# Designing a minibinder for an Enterococcus MarR-type protein

The surface covered by the binder was formed by helices and short stretches of loop, and it was rich in charged and polar side chains. It belonged to an HTH marR-type domain-containing protein from Enterococcus, and the sequence used may represent just one domain. All structures and binding effects described here were predicted by computation, and none was measured.

Target sequence: MEPVKTNEDNLSENIYQANLVQQEFIETRLKKIGLTSHQARALNYISRYPGVIQKKIANYLGKQDATITNILKTLEKKDYIYREIPKNNERQKNLFLTEKGEESIKQIRLIFQDLEAQLTQELEAEEQLLLKKLLKKIQ

Starting binder, 90 residues: MSALEKLKELLERGVDAYFDGIPEEEAQALLAEVEEVLKALEAEDGADQMVLFLVRAARDTIKKAPDESADYVVEKLSDGVDSASRMLAQ

This is the structural model for those sequences.
Amino acid sequence: MEPVKTNEDNLSENIYQANLVQQEFIETRLKKIGLTSHQARALNYISRYPGVIQKKIANYLGKQDATITNILKTLEKKDYIYREIPKNNERQKNLFLTEKGEESIKQIRLIFQDLEAQLTQELEAEEQLLLKKLLKKIQ
Amino acid sequence: MSALEKLKELLERGVDAYFDGIPEEEAQALLAEVEEVLKALEAEDGADQMVLFLVRAARDTIKKAPDESADYVVEKLSDGVDSASRMLAQ
């Protein structure tokens, strides 16, 4: 994506540029381990909520069901996840990580920890707290 | 059909095609159709700037697709579908 360049140093432009830096950092590193950003976020969510259904993941990522279906099909084909059908609801599939999925979570978490460190390396603790508060206020 | 509706249709075709392993000819045809939408929008007085942004993002994604994984391309085009859908619902 080409950056928008302006002479105006306003809040919206600064937030946009910070987001571009963050996205590039994550995407570049995830590419080296064979994952997209949405794949990593889906895997992390399943790690936190074993047995979660697809609808919950779609809501979490803010994506349409069809988009999540494609992500999950790819992750299943690549052996990151597997599905189980509960005995009392044969139309519902509960999602779990495979051993490969569990191992990838370790790498994913390190990438996000490194991002957090890079984002905050020039910020004092009180600046970080204030920034989080202000960003939530404008969401 | 509005440019935004046409873009959404092209993005949905792209998602399906790239997910299934798009042939180079089909990728070039898709790019050409997106570029036609862009050319029409750039010729309009008062074209919606957010629609212009989405069409340009789609073009750029398809252009760089040979250097990216299919998963990445599908993800970016799917994000475009979601954005176009939200704008059409307004």

In the starting model, the binder's helix 4 supplied most of the contacts. D71 reached target Q39 and K78, E75 hydrogen-bonded to target T36 and the backbone of target H38, and K76 paired with target E27. D79 engaged target H38 and K63, while S78 and D82 rested against target T67 and Q64, respectively. Outside this helix, the loop residue E68 paired with target K31, and F19 in helix 1 lay against target N70 and K73.

Each variant was built from the best design up to that point, called the parent. Target residues are labelled as such, and all others belong to the binder.

## 1. E75T+V81E+D82Q

E75T+V81E+D82Q was predicted to be a much worse binder than the starting design. In the parent, E75 hydrogen-bonded to target T36 and the backbone of target H38, D82 lay against target Q64, and V81 had no stable contact. The variant could not be placed reliably on the target. Threonine may have been too short to replace glutamate, although any of these three helix 4 edits could have contributed.

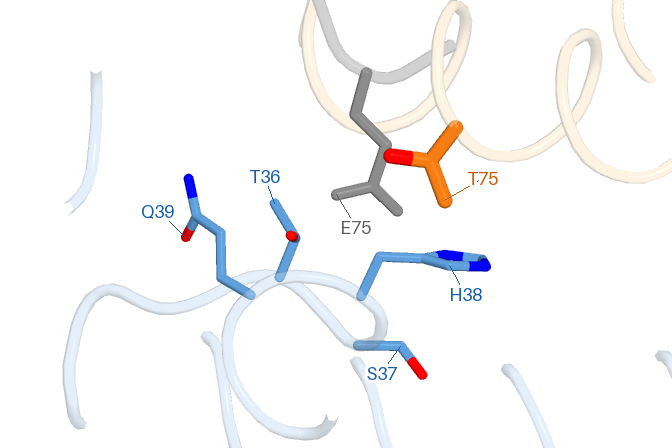
E75T beside target T36, S37, H38 and Q39, with the old side chain in gray, the new one in orange and target residues in blue. Dashes in these pictures mark polar contacts in a single prediction; a bond that most other predictions lack is treated as absent in the text.

## 2. K6E+G14A

Relative to the parent, K6E+G14A improved predicted binding, and both edits were carried forward. Neither helix 1 position made lasting contact with the target before or after, so contacts did not explain the gain. Alanine generally favors a helix more than glycine does, and a steadier helix 1 is one possible reason, but the edits were not tested separately.

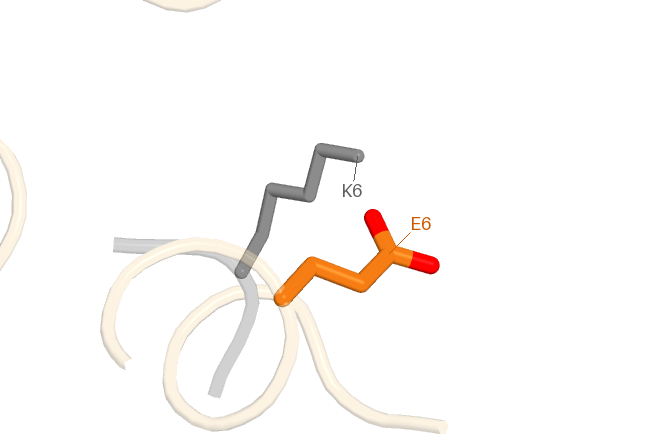
K6E on the binder, with no target residue near enough to be drawn.

## 3. K76Y+D79Y+R86H

What K76Y+D79Y+R86H did to predicted binding was weaken it. The tyrosines removed two salt bridges from helix 4, K76 to target E27 and D79 to target K63. Y76 found no partner, whereas Y79 kept a hydrogen bond to target H38 and lay against target K63 and T67. H86 lost the faint contact of R86 with target G62.

The binder also shifted, moving F19 from target N70 toward target T74 and K77 and breaking the bond from E75 to the backbone of target H38. The new packing apparently did not repay the lost polar contacts.

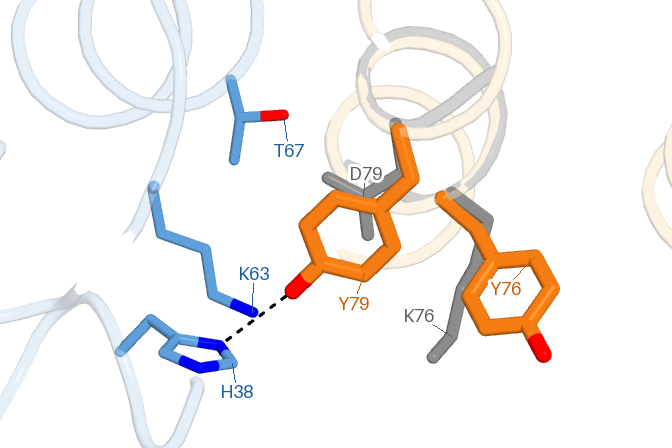
D79Y and K76Y with target H38, K63 and T67, the parent overlaid on the variant's pose.

## 4. D71I+Y72F

With D71I+Y72F on the binder, predicted binding was far below the parent's. In helix 4, D71 had hydrogen-bonded to target Q39 and formed a salt bridge with target K78, while Y72 only grazed target E27 and T36. No dependable arrangement of the complex emerged. Isoleucine can make neither of the aspartate's polar interactions, a plausible cost, though removing the tyrosine hydroxyl may also have mattered.

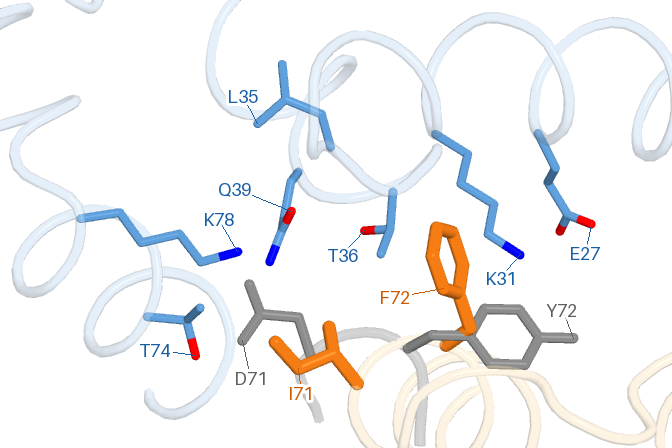
D71I and Y72F among target E27, K31, T36, Q39 and K78.

## 5. A47D+S85D

The binder was modified through A47D+S85D, and its predicted affinity rose, making this variant the parent. In helix 4, D85 kept the hydrogen bond that serine had made to target Q64. The loop residue D47 brushed target M1, where alanine had made no stable contact.

The larger changes lay elsewhere. In helix 3, F53 settled against target S12 and Y16, and R56 gained a salt bridge to target E13. Meanwhile, D71 lost its packing against target Q39, and D82 its hydrogen bond to target T67. Closer engagement of helix 3 may explain the gain, but how either aspartate encouraged it was unclear.

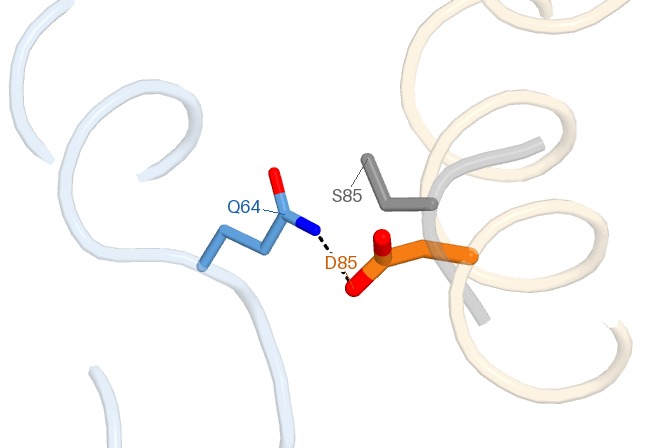
S85D next to target Q64.

## 6. L52F+K76H

L52F+K76H was predicted to be a worse binder than the parent. In helix 3, L52 had only skimmed target V4, and the larger F52 packed against target P3 and T6, while its neighbor F53 lost contact with target S12. H76 reached target E27 with a hydrogen bond instead of a salt bridge. Histidine is mostly uncharged at neutral pH, so this result, like variant 3, was consistent with a preference for positive charge at position 76.

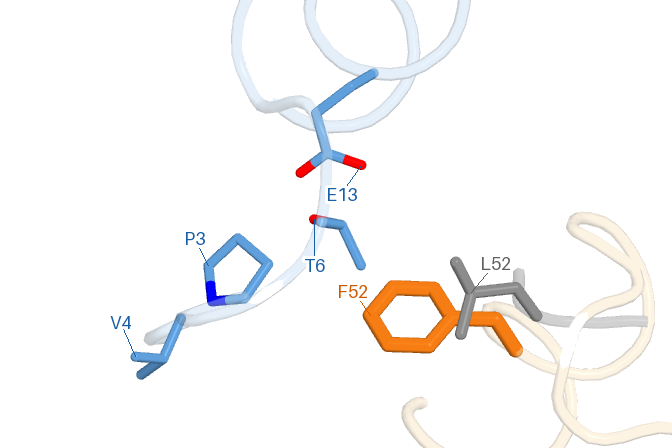
L52F with target P3, V4, T6 and E13.

## 7. R56H+D71N

Relative to the parent, R56H+D71N sharply reduced predicted binding. R56 had hydrogen-bonded to target T6, lain against target Y16 and paired with target E13. D71 had linked target Q39 and K78. The variant's position was too uncertain to assign new contacts. Both replacements were polar but essentially uncharged, so the likely cost was the loss of salt bridges on two helices at once.

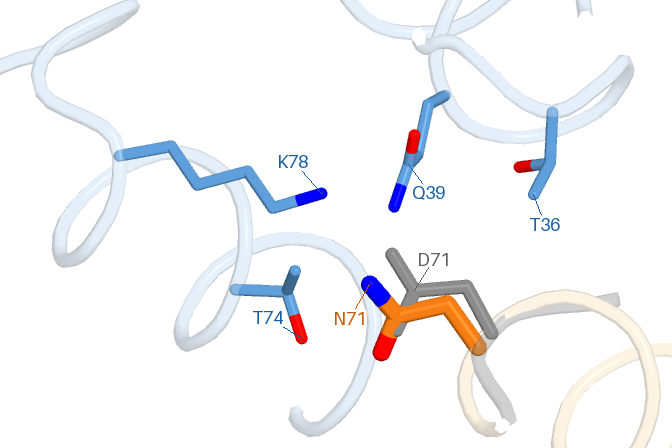
D71N with target T36, Q39, T74 and K78.

## 8. F19Y+E75D

F19Y+E75D greatly weakened predicted binding. F19 had rested on target N70 and K73, and E75 had hydrogen-bonded to target T36 and the backbone of target S37 and H38. Modelling gave no trustworthy placement for the variant. Both edits look conservative, but backbone hydrogen bonds demand precise geometry, and aspartate is one carbon shorter than glutamate. Lost reach could explain the result, as could the added hydroxyl at position 19.

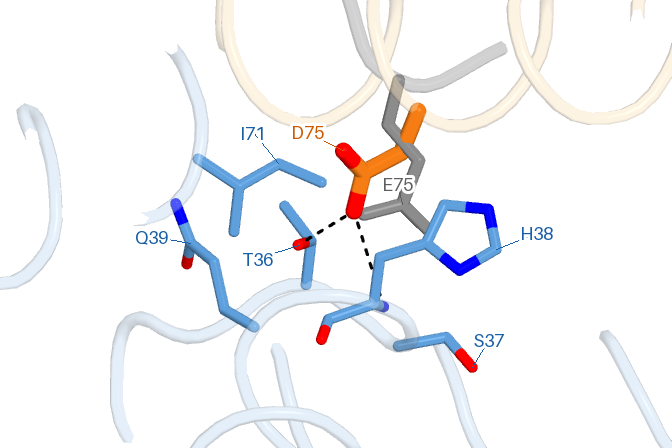
E75D with target T36, S37, H38, Q39 and I71.

## 9. F53Y+Y72F

With F53Y+Y72F on the binder, predicted binding was down steeply against the parent. F53 had packed against target S12 and Y16, but in this variant Y53 made no stable contact. Nearby, R56 lost its hold on target E13 and Y16, and E75 lost its bond to the backbone of target S37. F72 grazed target E27 and T36 just as tyrosine had. The combination appeared to loosen helix 3 from the target, without showing which edit was responsible.

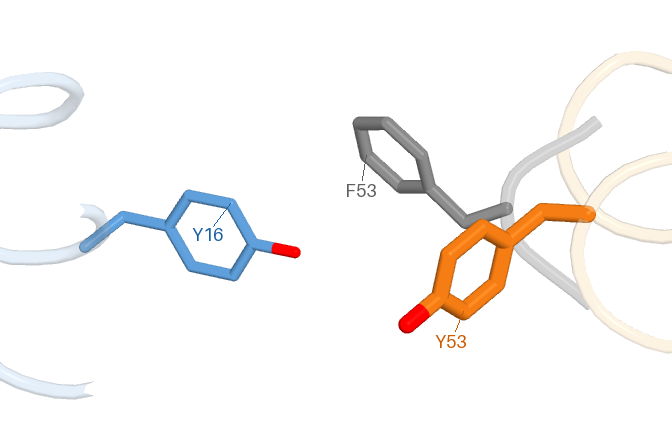
F53Y near target Y16, with the parent overlaid on the variant's pose.

## 10. F19S+R56E+A57I

When the binder was modified through F19S+R56E+A57I, its predicted affinity fell a long way. The small S19 lost the ring's packing against target N70 and K73. E56 kept only a glancing contact with target Y16, giving up target T6 and E13, and I57 lost alanine's marginal contact with target Y16. Reversing the charge at position 56 probably replaced attraction to target E13 with repulsion, adding to the loss in helix 1.

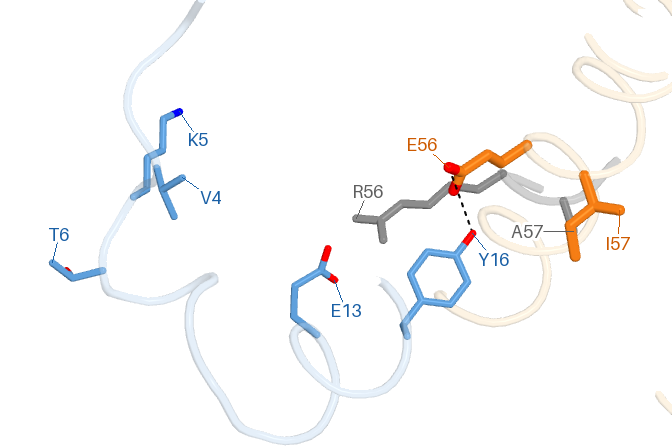
R56E and A57I with target V4, K5, T6, E13 and Y16.

## 11. D47T+R56Y+E68R

D47T+R56Y+E68R was expected, from the modelling, to be a far worse binder. D47 had hardly reached target M1, but R56 and E68 had formed salt bridges with target E13 and K31, respectively. The new complex was too uncertain to interpret. Tyrosine could not preserve the first charge pair, and arginine would have faced a like charge at the second, so either change could account for the decline.

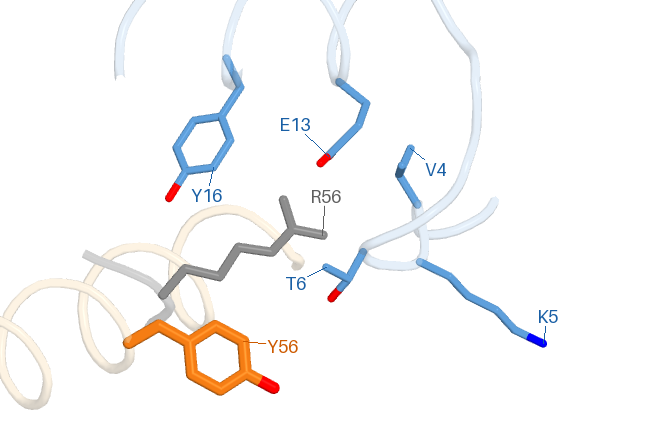
R56Y with target T6, E13 and Y16, the variant overlaid on the parent's pose.

## 12. F19L+S78G

Compared with the parent, F19L+S78G reduced predicted binding by a wide margin. F19 had lain against target N70 and K73, and S78 against target T67, but the variant adopted no convincing binding position. Leucine remains hydrophobic yet lacks a broad, flat ring. Glycine removes the side chain and tends to destabilize helices. Poorer packing and a less stable helix 4 were therefore both possible causes.

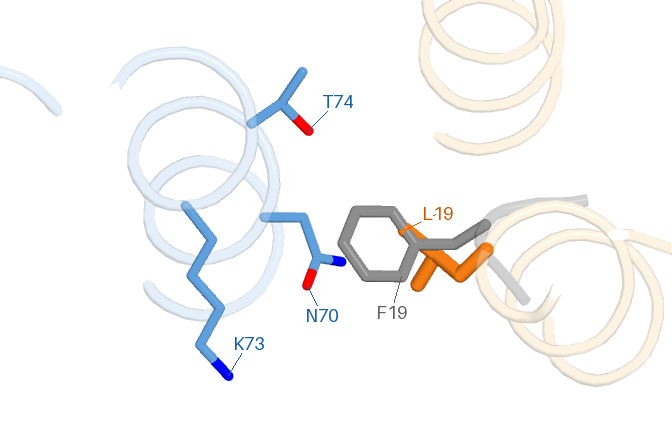
F19L with target N70, K73 and T74.

## 13. F19N+D47S+V55I

What F19N+D47S+V55I did to predicted binding was weaken it severely. N19 only skimmed target N70, where phenylalanine had packed against target N70 and K73. S47 lost the slight contact with target M1, and position 55 in helix 3 had no lasting contact in either form. The binder shifted, separating F53 from target S12 and R56 from target E13 and Y16. The F19 ring may have helped seat the whole binder, although its effect was not isolated.

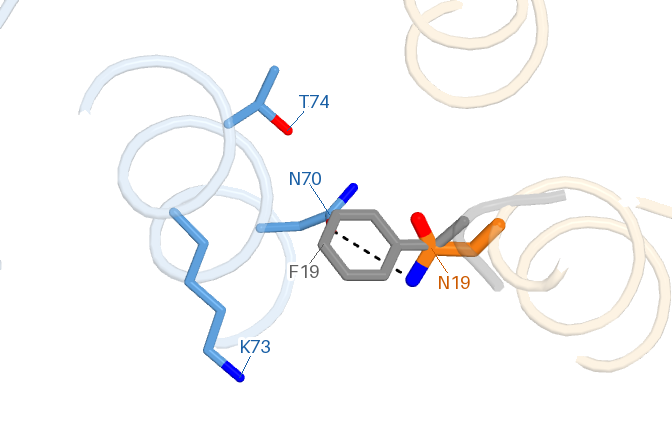
F19N beside target N70, K73 and T74.

## 14. L52R+F53Y+V55I

With L52R+F53Y+V55I on the binder, predicted binding was up, and all three edits passed into the new parent. Y53 kept the ring packing against target Y16 and hydrogen-bonded to the backbone of target S12, a residue that phenylalanine had simply rested against. R52 gave up leucine's faint contact with target V4, and I55, like valine, made no stable contact.

The new hydrogen bond offered a plausible explanation. However, F53Y had also appeared in variant 9 and V55I in variant 13, both predicted to bind far more weakly. The outcome evidently depended on the accompanying edits.

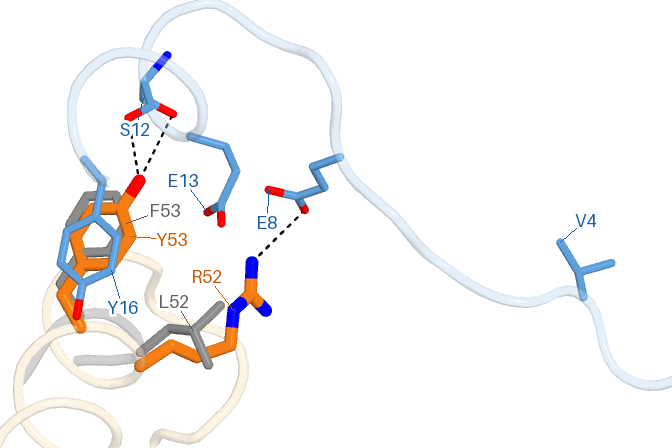
F53Y and L52R with target V4, E8, S12, E13 and Y16.

## 15. F19D+R56Y

Modified through F19D+R56Y, the binder lost predicted affinity. D19 retained only a trace of contact with target N70 and none with target K73. Y56 lay against target L20 instead of pairing with target E13 and packing against target Y16. Y53 also switched its hydrogen bond from the backbone of target S12 to target E13. These substitute contacts seemed insufficient to replace those of the phenylalanine and arginine.

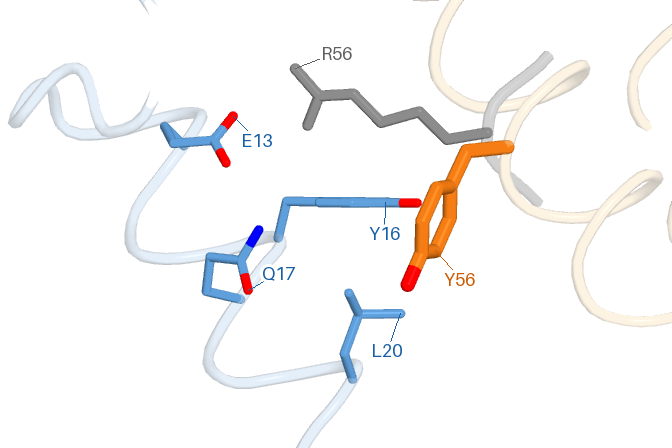
R56Y with target E13, Y16, Q17 and L20.

## 16. Y53D+E68Q

Y53D+E68Q was predicted to be a much poorer binder than the parent. Y53 had engaged target S12 and Y16, and E68 had both packed against and paired with target K31. No reliable model of the new interface was obtained. Aspartate removed the ring and may have been repelled by target E13, while glutamine kept roughly the shape of glutamate without the charge needed for a salt bridge.

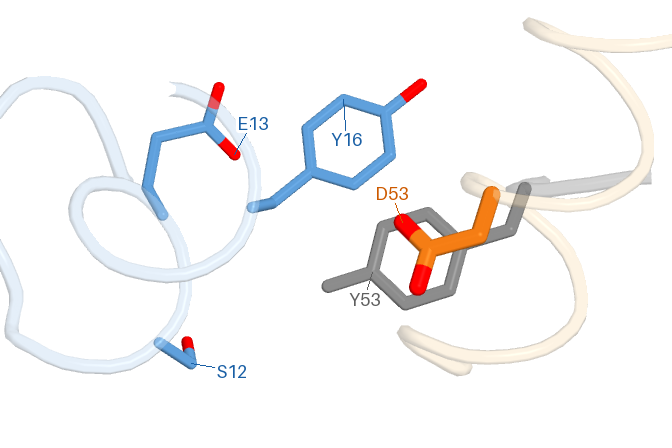
Y53D with target S12, E13 and Y16.

## 17. E68V+S78I

Relative to the parent, E68V+S78I strongly reduced predicted binding. V68 lost the glutamate's salt bridge and packing with target K31. I78 still rested on target T67, as serine had, but D79 no longer packed against target H38, nor D82 against target Q64. Besides the missing charge pair, the bulkier isoleucine may have kept this part of helix 4 from sitting close.

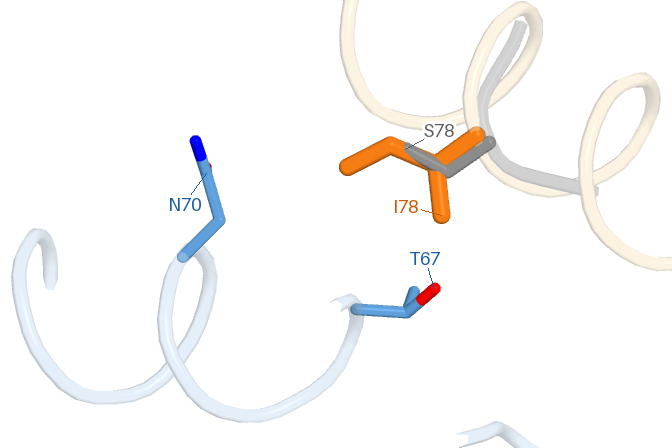
S78I with target T67 and N70.

## 18. Q49A+K64I

Q49A+K64I weakened predicted binding. In helix 3, Q49 had only brushed target E13, whereas K64 had formed a salt bridge with target E24, and neither replacement made a lasting contact. The backbone of D67 also lost its hydrogen bond to target K31, although Y72 gained one to target E27. The lost charge pair was the likelier cause, but the edits were not separated.

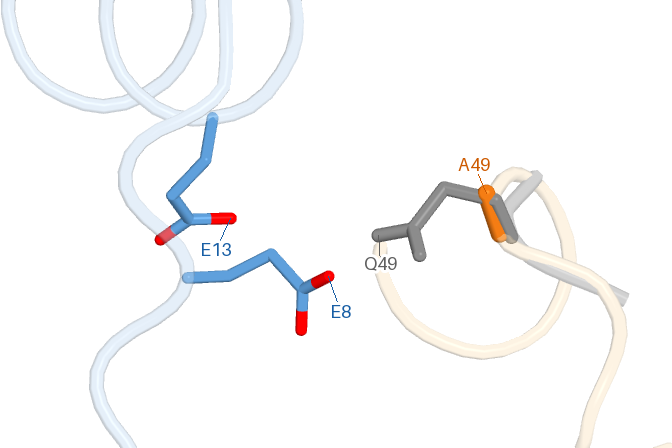
Q49A with target E8 and E13.

## The resulting design and what the target favors

The best design overall was variant 14, which carried K6E+G14A+A47D+L52R+F53Y+V55I+S85D. It was predicted to bind far better than the starting design, and its interface was modelled with confidence.

Final sequence: MSALEELKELLERAVDAYFDGIPEEEAQALLAEVEEVLKALEAEDGDDQMVRYLIRAARDTIKKAPDESADYVVEKLSDGVDSADRMLAQ

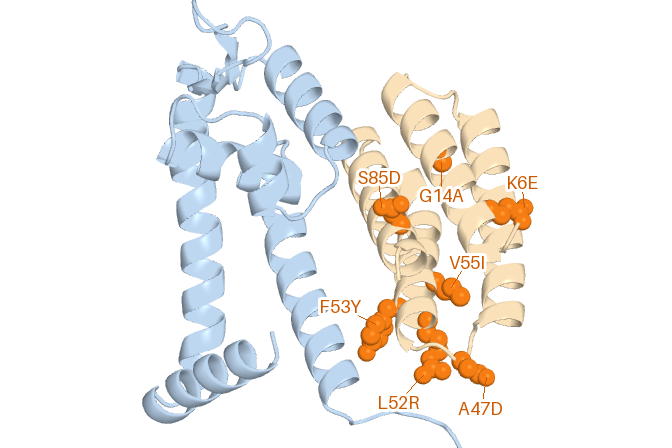
The whole final complex, with the target in pale blue, the binder in pale orange and the side chains that differ from the start as orange spheres.

The predictions favored a binder that matched the target's charges. Acidic E68, D71 and D79 faced target K31, K78 and K63, respectively, while basic R56, K64 and K76 faced target E13, E24 and E27. Along helix 4, they also favored the reach of glutamate at position 75 for target T36 and the backbone of target S37 and H38, a small serine at 78 against target T67, and aspartates at 82 and 85 beside target Q64.

Two aromatic positions completed the interface: phenylalanine at 19 against target N70 and K73, and a ring at 53 against target Y16, where tyrosine could add a hydrogen bond to the target backbone.

Because every variant combined edits, these preferences remain inferences. Taken together, the predictions argued against neutralizing or reversing the paired charges, replacing F19, shortening E75, removing the Y72 hydroxyl, or putting glycine or a bulky side chain at 78. They favored keeping the charge network intact while refining the positions around it.